# Nanobody substitutions against a Pseudomonas immunity protein

Target, an immunity protein from Pseudomonas: MSIVEQIVKNESVEDVLTLFALNKGLPSLDMMFSRYRREVIISGEFLRVYRRLFDEGVLAPGDNIIAAKGPNWKEPKFLSDKRYAV

Starting nanobody (both chains numbered sequentially): EVQLVESGGGLVQPGGSLRLSCTTSTSGRTIAAVGWYRQAPGKQRELVASIFLSGLKLYADSMKGRFTISRDNARNTVFLEMNNLTTEDTAVYYCNAQVEIRSFDLEDYWGQGTQVTVSS

Computed backbone of the complex, before any changes:
């Protein structure tokens, strides 16, 4: 099981997007959840959380439709806890 | 090899409708999204609509429900139905496919564009 799969399956949608949106565009993020956690797509939670992260300043517009850190960005706890090996 | 073929553009009167088609072919690689973008003279290319692998659809706010994106998976074809067209919709419309080249890494492929002209 890849590290990406483990993170997508085990962590909150907010935390996954807070980290991965910094280097993956929306279609790639949609593909991650479609493959590993499809209920997040079906429920509408994926797009709702994505938009909320921009509205709350966690993410900001970046280059080539990839997000940048917003003024309220904080490292997700799973990353600061080092739950996953590099 | 990734190929995109657009069709359906042309000249239409204000209030009219057009249906754009984009047929994609890949060498078995996953297409994460297919979208329509447009570029009017002197303006930046802008998103019109996109449909994702999941079937999720995204529309630019300015389209105001006049445009509909849909997909026929059997024919690898994505459609943009455009209704109530105005002269402000005059642009070259481009199909874009975002194709997976590595795990969750996408590469953009663009069609040649199809001209839509709304004029009385």
């Amino acid at each position: 099981m890849s590290i990406v799969e483990q993170i997508v399956k085990n962590e909150s949608v907010e935390d996954v997007l807070t980290l991965f949106a910094l280097n993956k565009g929306l279609p790639s993020l949609d593909m991650m959840f479609s493959r590993y956690r499809r209920e997040v797509i079906i429920s509408g939670e994926f797009l709702r959380v994505y938009r909320r992260l921009f509205d709350e300043g966690v993410l900001a517009p970046g280059d080539n439709i990839i997000a940048a850190k917003g003024p309220n960005w904080k490292e997700p706890k799973f990353l600061s806890d080092k739950r996953y090996a590099v | 090899e990734v190929q995109l073929v657009e069709s359906g553009g042309g000249l239409v009167q204000p209030g009219g409708s057009l249906r754009l088609s984009c047929t994609t072919s890949t060498s078995g690689r996953t297409i994460a999204a297919v979208g329509w973008y447009r570029q009017a003279p002197g303006k930046q290319r802008e998103l019109v609509a996109s449909i994702f692998l999941s079937g999720l659809k995204l529309y630019a706010d300015s389209m105001k429900g006049r445009f509909t994106i849909s997909r026929d998976n059997a024919r690898n074809t994505v459609f943009l139905e455009m209704n109530n067209l105005t002269t402000e919709d005059t642009a070259v419309y481009y199909c874009n496919a975002q194709v997976e080249i590595r795990s969750f890494d996408l590469e953009d492929y663009w069609g040649q564009g199809t001209q839509v002209t709304v004029s009385s």

All structures and binding effects here were computed, not measured, and remain predictions, however plausible.

## Step 1: L53I/S54A/L56I

With L53I/S54A/L56I in place, the target was predicted to be engaged less well than by the baseline, the starting nanobody. In CDR2, Ser54 had hydrogen-bonded to target Asp30 through side chain and backbone; Ala54 only packed against target Ile41. Ile53 loosened its hold on target Met31, and Ile56 traded target Leu47 for Ile41 and Phe46. The lost hydrogen bonds were a plausible cost.

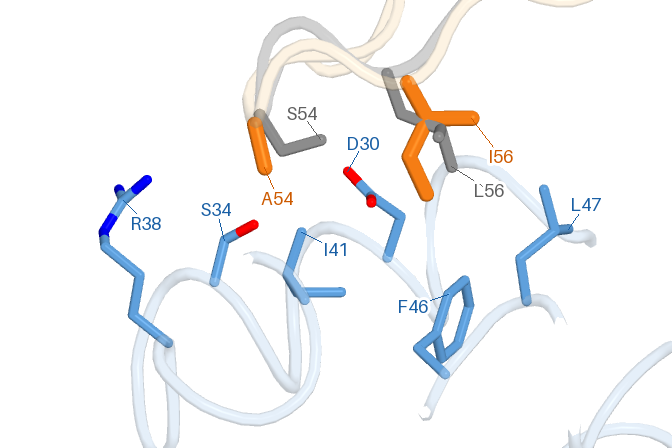
S54A and L56I near target Asp30, Ile41, Phe46 and Leu47, with old side chains gray, new ones orange and target residues blue. Only one of the repeated predictions is pictured each time, with dashes for its possible hydrogen bonds; the description keeps to bonds found in a majority of the models.

## Step 2: A32G

What A32G did to predicted binding was strengthen it, and the variant became the baseline. In CDR1, Ala32 had rested against target Pro27 and Met31, which glycine only grazed, while binder Leu106 gained contact with Met31. Removing the methyl group may have let neighboring residues settle closer.

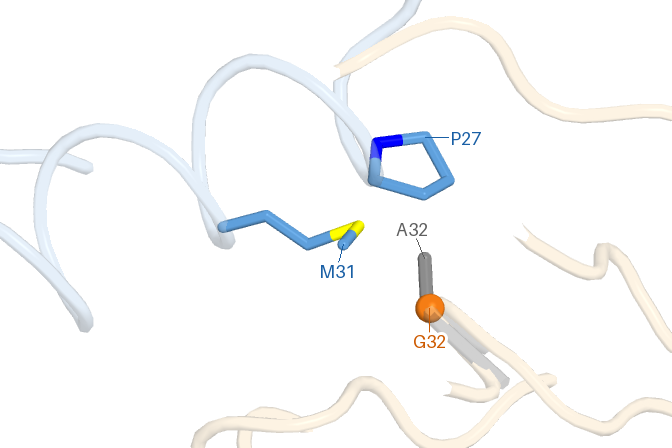
A32G beside target Pro27 and Met31.

## Step 3: L56R/D105R

Logged L56R/D105R. Predicted affinity: much worse. Arg56 kept leucine's contact with target Leu47 but lost Phe46. In CDR3, Arg105 gave up aspartate's salt bridge to target Lys24 and found no steady partner. Positive charge probably suited neither the hydrophobic patch nor the lysine's surroundings.

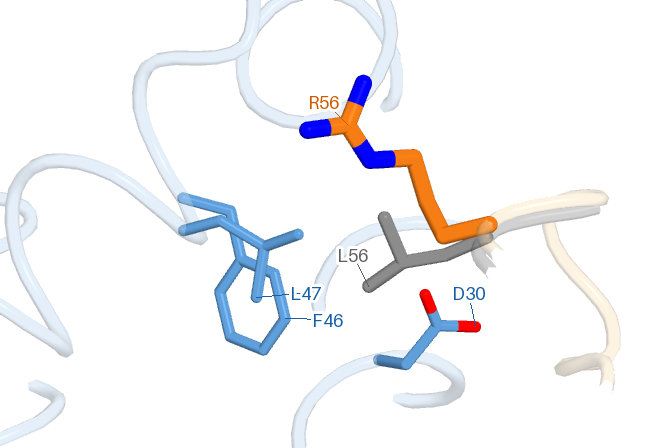
L56R with target Asp30, Phe46 and Leu47.

## Step 4: F52G/L53V/L58Y

For F52G/L53V/L58Y, binding was expected to be weaker than the baseline's. Phe52 had covered target Leu26, Pro27 and Asp30; glycine merely brushed Asp30. Val53 packed against target Asp30 and Met31, while Tyr58 leaned on Leu26 and hydrogen-bonded to Asp30. These additions apparently did not replace the missing ring.

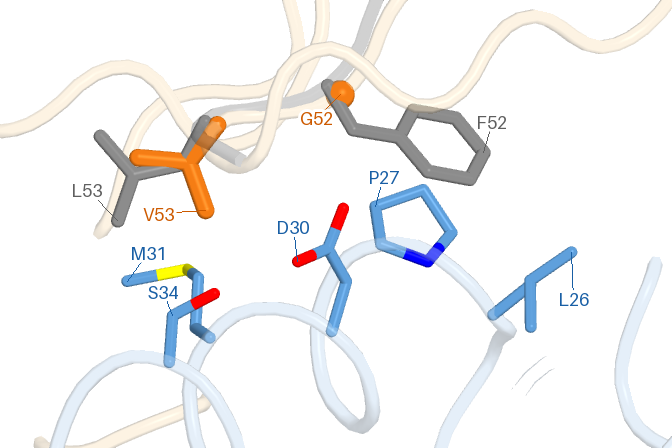
L53V and F52G near target Leu26, Pro27, Asp30 and Met31.

## Step 5: S54Q/L58Y/F104Y

Under S54Q/L58Y/F104Y, computed affinity moved sharply downward. Gln54 abandoned target Asp30 for Ser34 and a hydrogen bond to Arg38. Tyr104 kept most of phenylalanine's contacts and hydrogen-bonded to target Tyr36, but lost Val4. Tyr58 packed on target Leu26, while binder Thr30 and Leu53 both left target Met31. The new polar contacts seemed poor compensation.

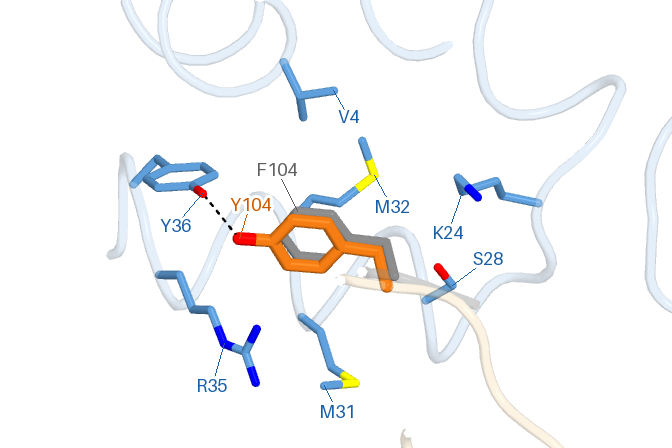
F104Y among target Val4, Met31, Met32, Arg35 and Tyr36.

## Step 6: V34T/S103E/D108N

With V34T/S103E/D108N in place, the modelled binder engaged the target about as well as the baseline, which was retained. Binder positions 34 and 108 made no steady contact before or after. Ser103 had skimmed target Lys24, whereas Glu103 hydrogen-bonded to target Tyr36, and binder Phe104 gained packing on Lys24. The added contacts brought no evident net benefit.

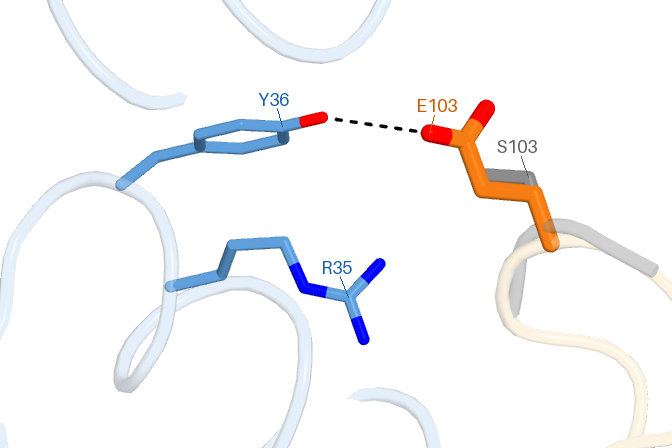
S103E near target Arg35 and Tyr36.

## Step 7: G32V/A33P

The predicted effect of G32V/A33P was to weaken binding greatly. No reliable bound arrangement emerged, so contacts could not explain the result. Both binder positions had faced target Pro27; branched valine may have crowded it, or proline may have distorted CDR1.

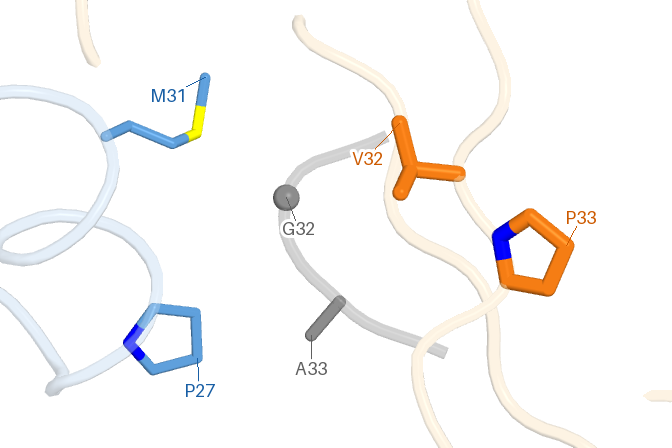
G32V and A33P overlaid on the earlier design's pose, beside target Pro27 and Met31.

## Step 8: G32S

Logged G32S. Modelled affinity: worse. Unlike glycine, serine hydrogen-bonded to the backbone of target Pro27 and packed on Met31, but binder Leu106 lost its Met31 contact. As with alanine, even a small side chain here seemed to obstruct better packing nearby.

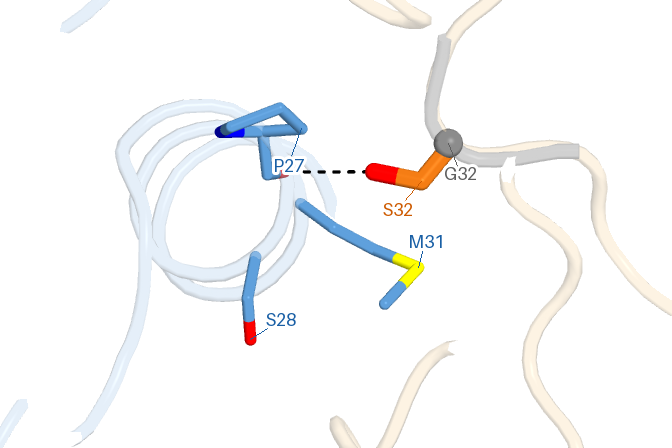
G32S with target Pro27, Ser28 and Met31.

## Step 9: G32A/Q98L/D105G

For G32A/Q98L/D105G, the prediction was far weaker binding than the baseline's, with no dependable placement on the target. Alanine at 32 had been tolerated in the starting nanobody, so it was unlikely to be the whole cause. Gln98 had only grazed target Pro27, while Asp105 had supplied the salt bridge to target Lys24. Their shares of the loss were unresolved.

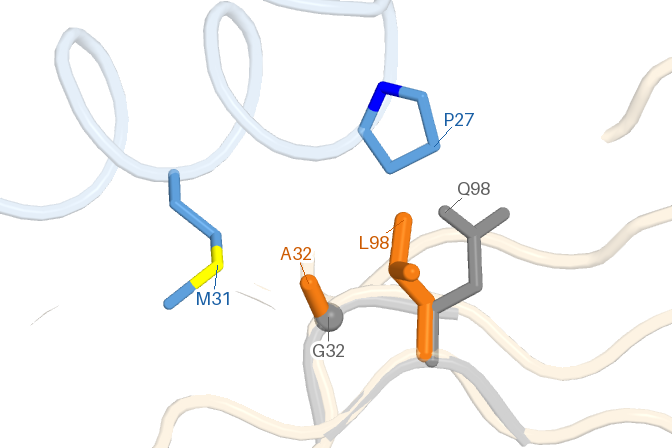
G32A and Q98L overlaid on the earlier design's pose, near target Pro27 and Met31.

## Step 10: F52L/L58R

Under F52L/L58R, predicted affinity moved upward, giving a new baseline. Leu52 preserved phenylalanine's contacts with target Leu26, Pro27 and Asp30, and Arg58 packed on Leu26, which leucine had scarcely reached. Binder Leu53 gained a backbone hydrogen bond to target Asp30, and Ser54 reached target Ile41. CDR2 appeared to seat more snugly, though neither substitution was tested alone.

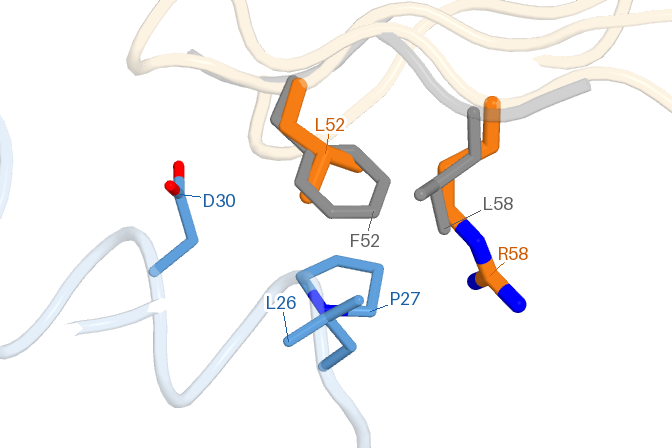
F52L and L58R against target Leu26, Pro27 and Asp30.

## Step 11: A33S/L56I/Q98W

With A33S/L56I/Q98W in place, predicted engagement surpassed the baseline's, and all three were carried forward. Ser33 stayed on target Pro27, and Ile56 added target Phe46 to its Leu47 contact. Trp98 spanned target Pro27 and Ile65, where glutamine had hardly touched. Binder Phe104 also gained a backbone hydrogen bond to target Lys24. Broader hydrophobic coverage plausibly helped. L56I had also appeared in step 1, so that loss did not rule it out.

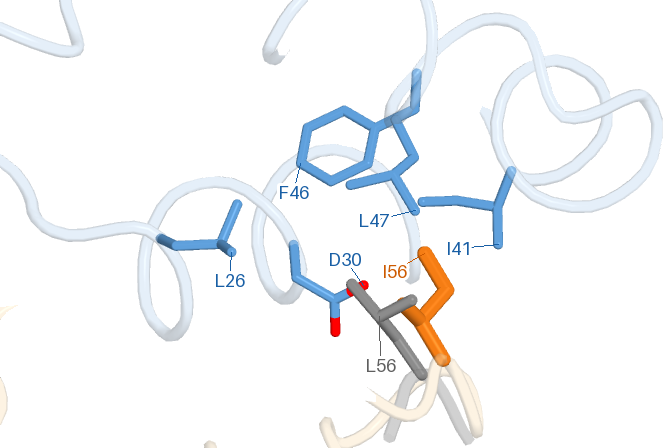
L56I near target Ile41, Phe46 and Leu47.

## Step 12: G32F

What G32F did to computed binding was weaken it severely, leaving no trustworthy complex to inspect. Glycine had sat just at the surface of target Pro27 and Met31, and a phenyl ring probably could not fit there. This matched the preference for glycine over alanine and serine.

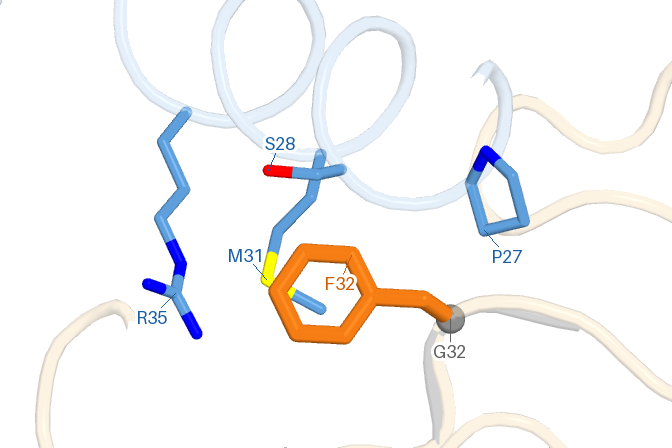
G32F overlaid on the earlier design's pose, with target Pro27, Ser28, Met31 and Arg35.

## Step 13: T30W/E100W

Logged T30W/E100W. Expected affinity: far worse, with the binding position left uncertain. Binder Thr30 and Glu100 had both packed on target Met31, and Glu100 had formed a salt bridge with target Arg35. The tryptophans removed that acidic partner and may have overcrowded the methionine.

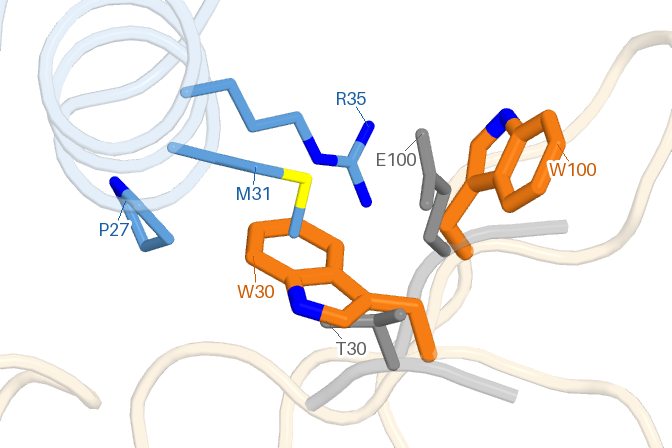
E100W and T30W overlaid on the earlier design's pose, near target Pro27, Met31 and Arg35.

## Step 14: I31F/S54L/F104D

For I31F/S54L/F104D, modelled binding fell far below the baseline's. Phe104 had nestled among target Val4, Met31, Met32, Arg35 and Tyr36; aspartate made only glancing contacts, a likely cost at such a nonpolar site. Leu54 packed more widely but lost the hydrogen bonds to target Asp30, and Phe31 found no steady partner. Binder Leu52 slid from target Leu26 and Pro27 to Leu47, which binder Ile56 vacated.

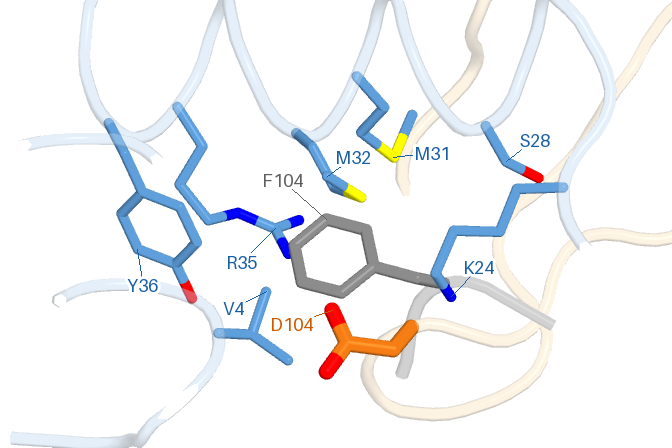
F104D among target Val4, Met31, Met32, Arg35 and Tyr36.

## Step 15: G32Y/R58D

Under G32Y/R58D, predicted affinity dropped steeply, and no credible docked arrangement was found. Tyrosine probably crowded binder position 32, as inferred for phenylalanine. Short, charged aspartate seemed a poor replacement for Arg58 against target Leu26, but its own effect could not be separated.

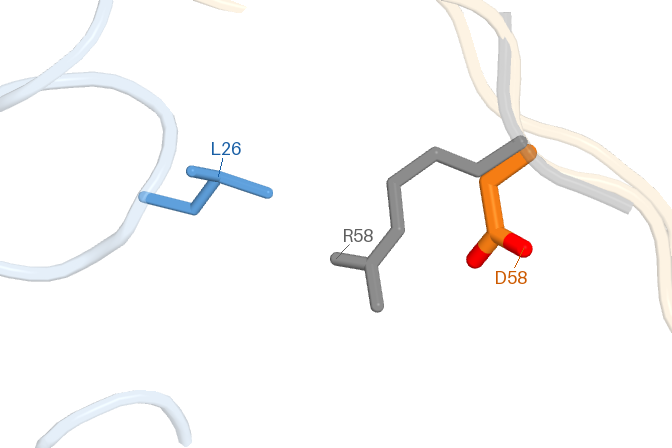
R58D overlaid on the earlier design's pose, beside target Leu26.

## Step 16: T30R

With T30R in place, predicted engagement roughly matched the baseline's, and the substitution was not kept. Arg30 retained threonine's packing on target Met31 but approached the like-charged target Arg35, which lost its contacts with binder Glu100 and Phe104. Binder Arg58 also neared target Arg51. The contacts did not explain why this cost so little.

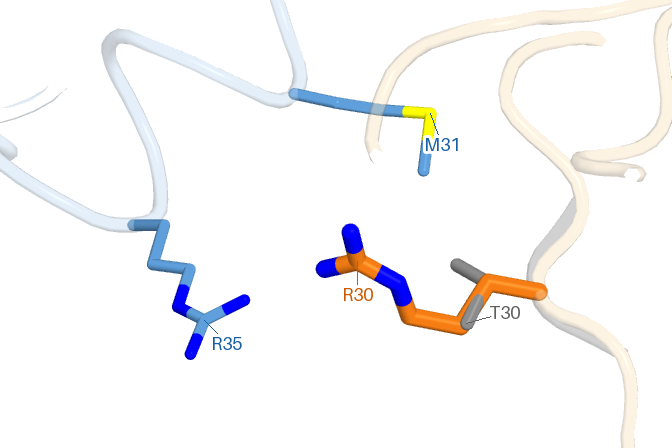
T30R near target Met31 and Arg35.

## The final design and the target's preferences

The best design came from step 11. It carried A32G/A33S/F52L/L56I/L58R/Q98W and was predicted to bind far better than the starting nanobody, with a confidently modelled interface.

Final sequence: EVQLVESGGGLVQPGGSLRLSCTTSTSGRTIGSVGWYRQAPGKQRELVASILLSGIKRYADSMKGRFTISRDNARNTVFLEMNNLTTEDTAVYYCNAWVEIRSFDLEDYWGQGTQVTVSS

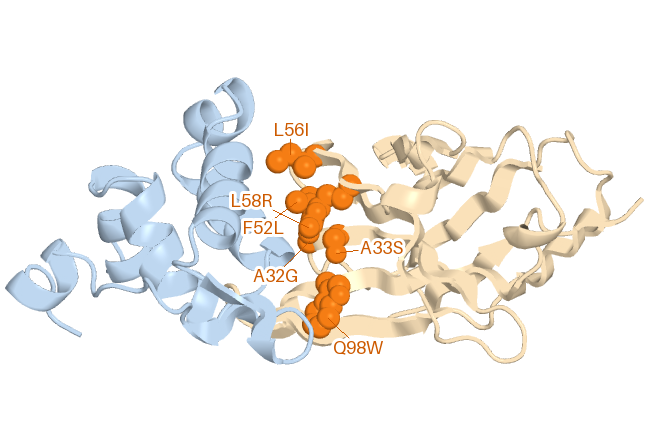
The final complex, with the target pale blue, the binder pale orange and side chains differing from the start as orange spheres.

The predictions favored close packing around the target's helical stretch from Leu26 to Tyr36. The clearest preference was glycine at binder position 32, facing target Pro27 and Met31. Binder Ser33, Leu52, Trp98 and Leu106 surrounded Pro27, while Thr30 and Leu53 rested on Met31. Hydrophobic Phe104 occupied the patch formed by target Val4, Met31, Met32, Arg35 and Tyr36. Further out, the favored design had aliphatic Ile56 on target Phe46 and Leu47, and the long side chain of Arg58 on target Leu26.

Among polar contacts, the predictions favored a small hydrogen-bonding serine at binder position 54 for target Asp30, and acidic Asp105 for target Lys24. Binder Glu100 paired with target Arg35, although that bridge appeared dispensable in step 16.

The main thing to avoid was any side chain at binder position 32, especially a bulky one. Variants that stripped the side chain from 52, replaced Ser54 or Asp105, made 104 more polar, put arginine at 56 or put tryptophans at 30 and 100 also fared worse in the predictions, though each carried several substitutions, leaving individual effects uncertain.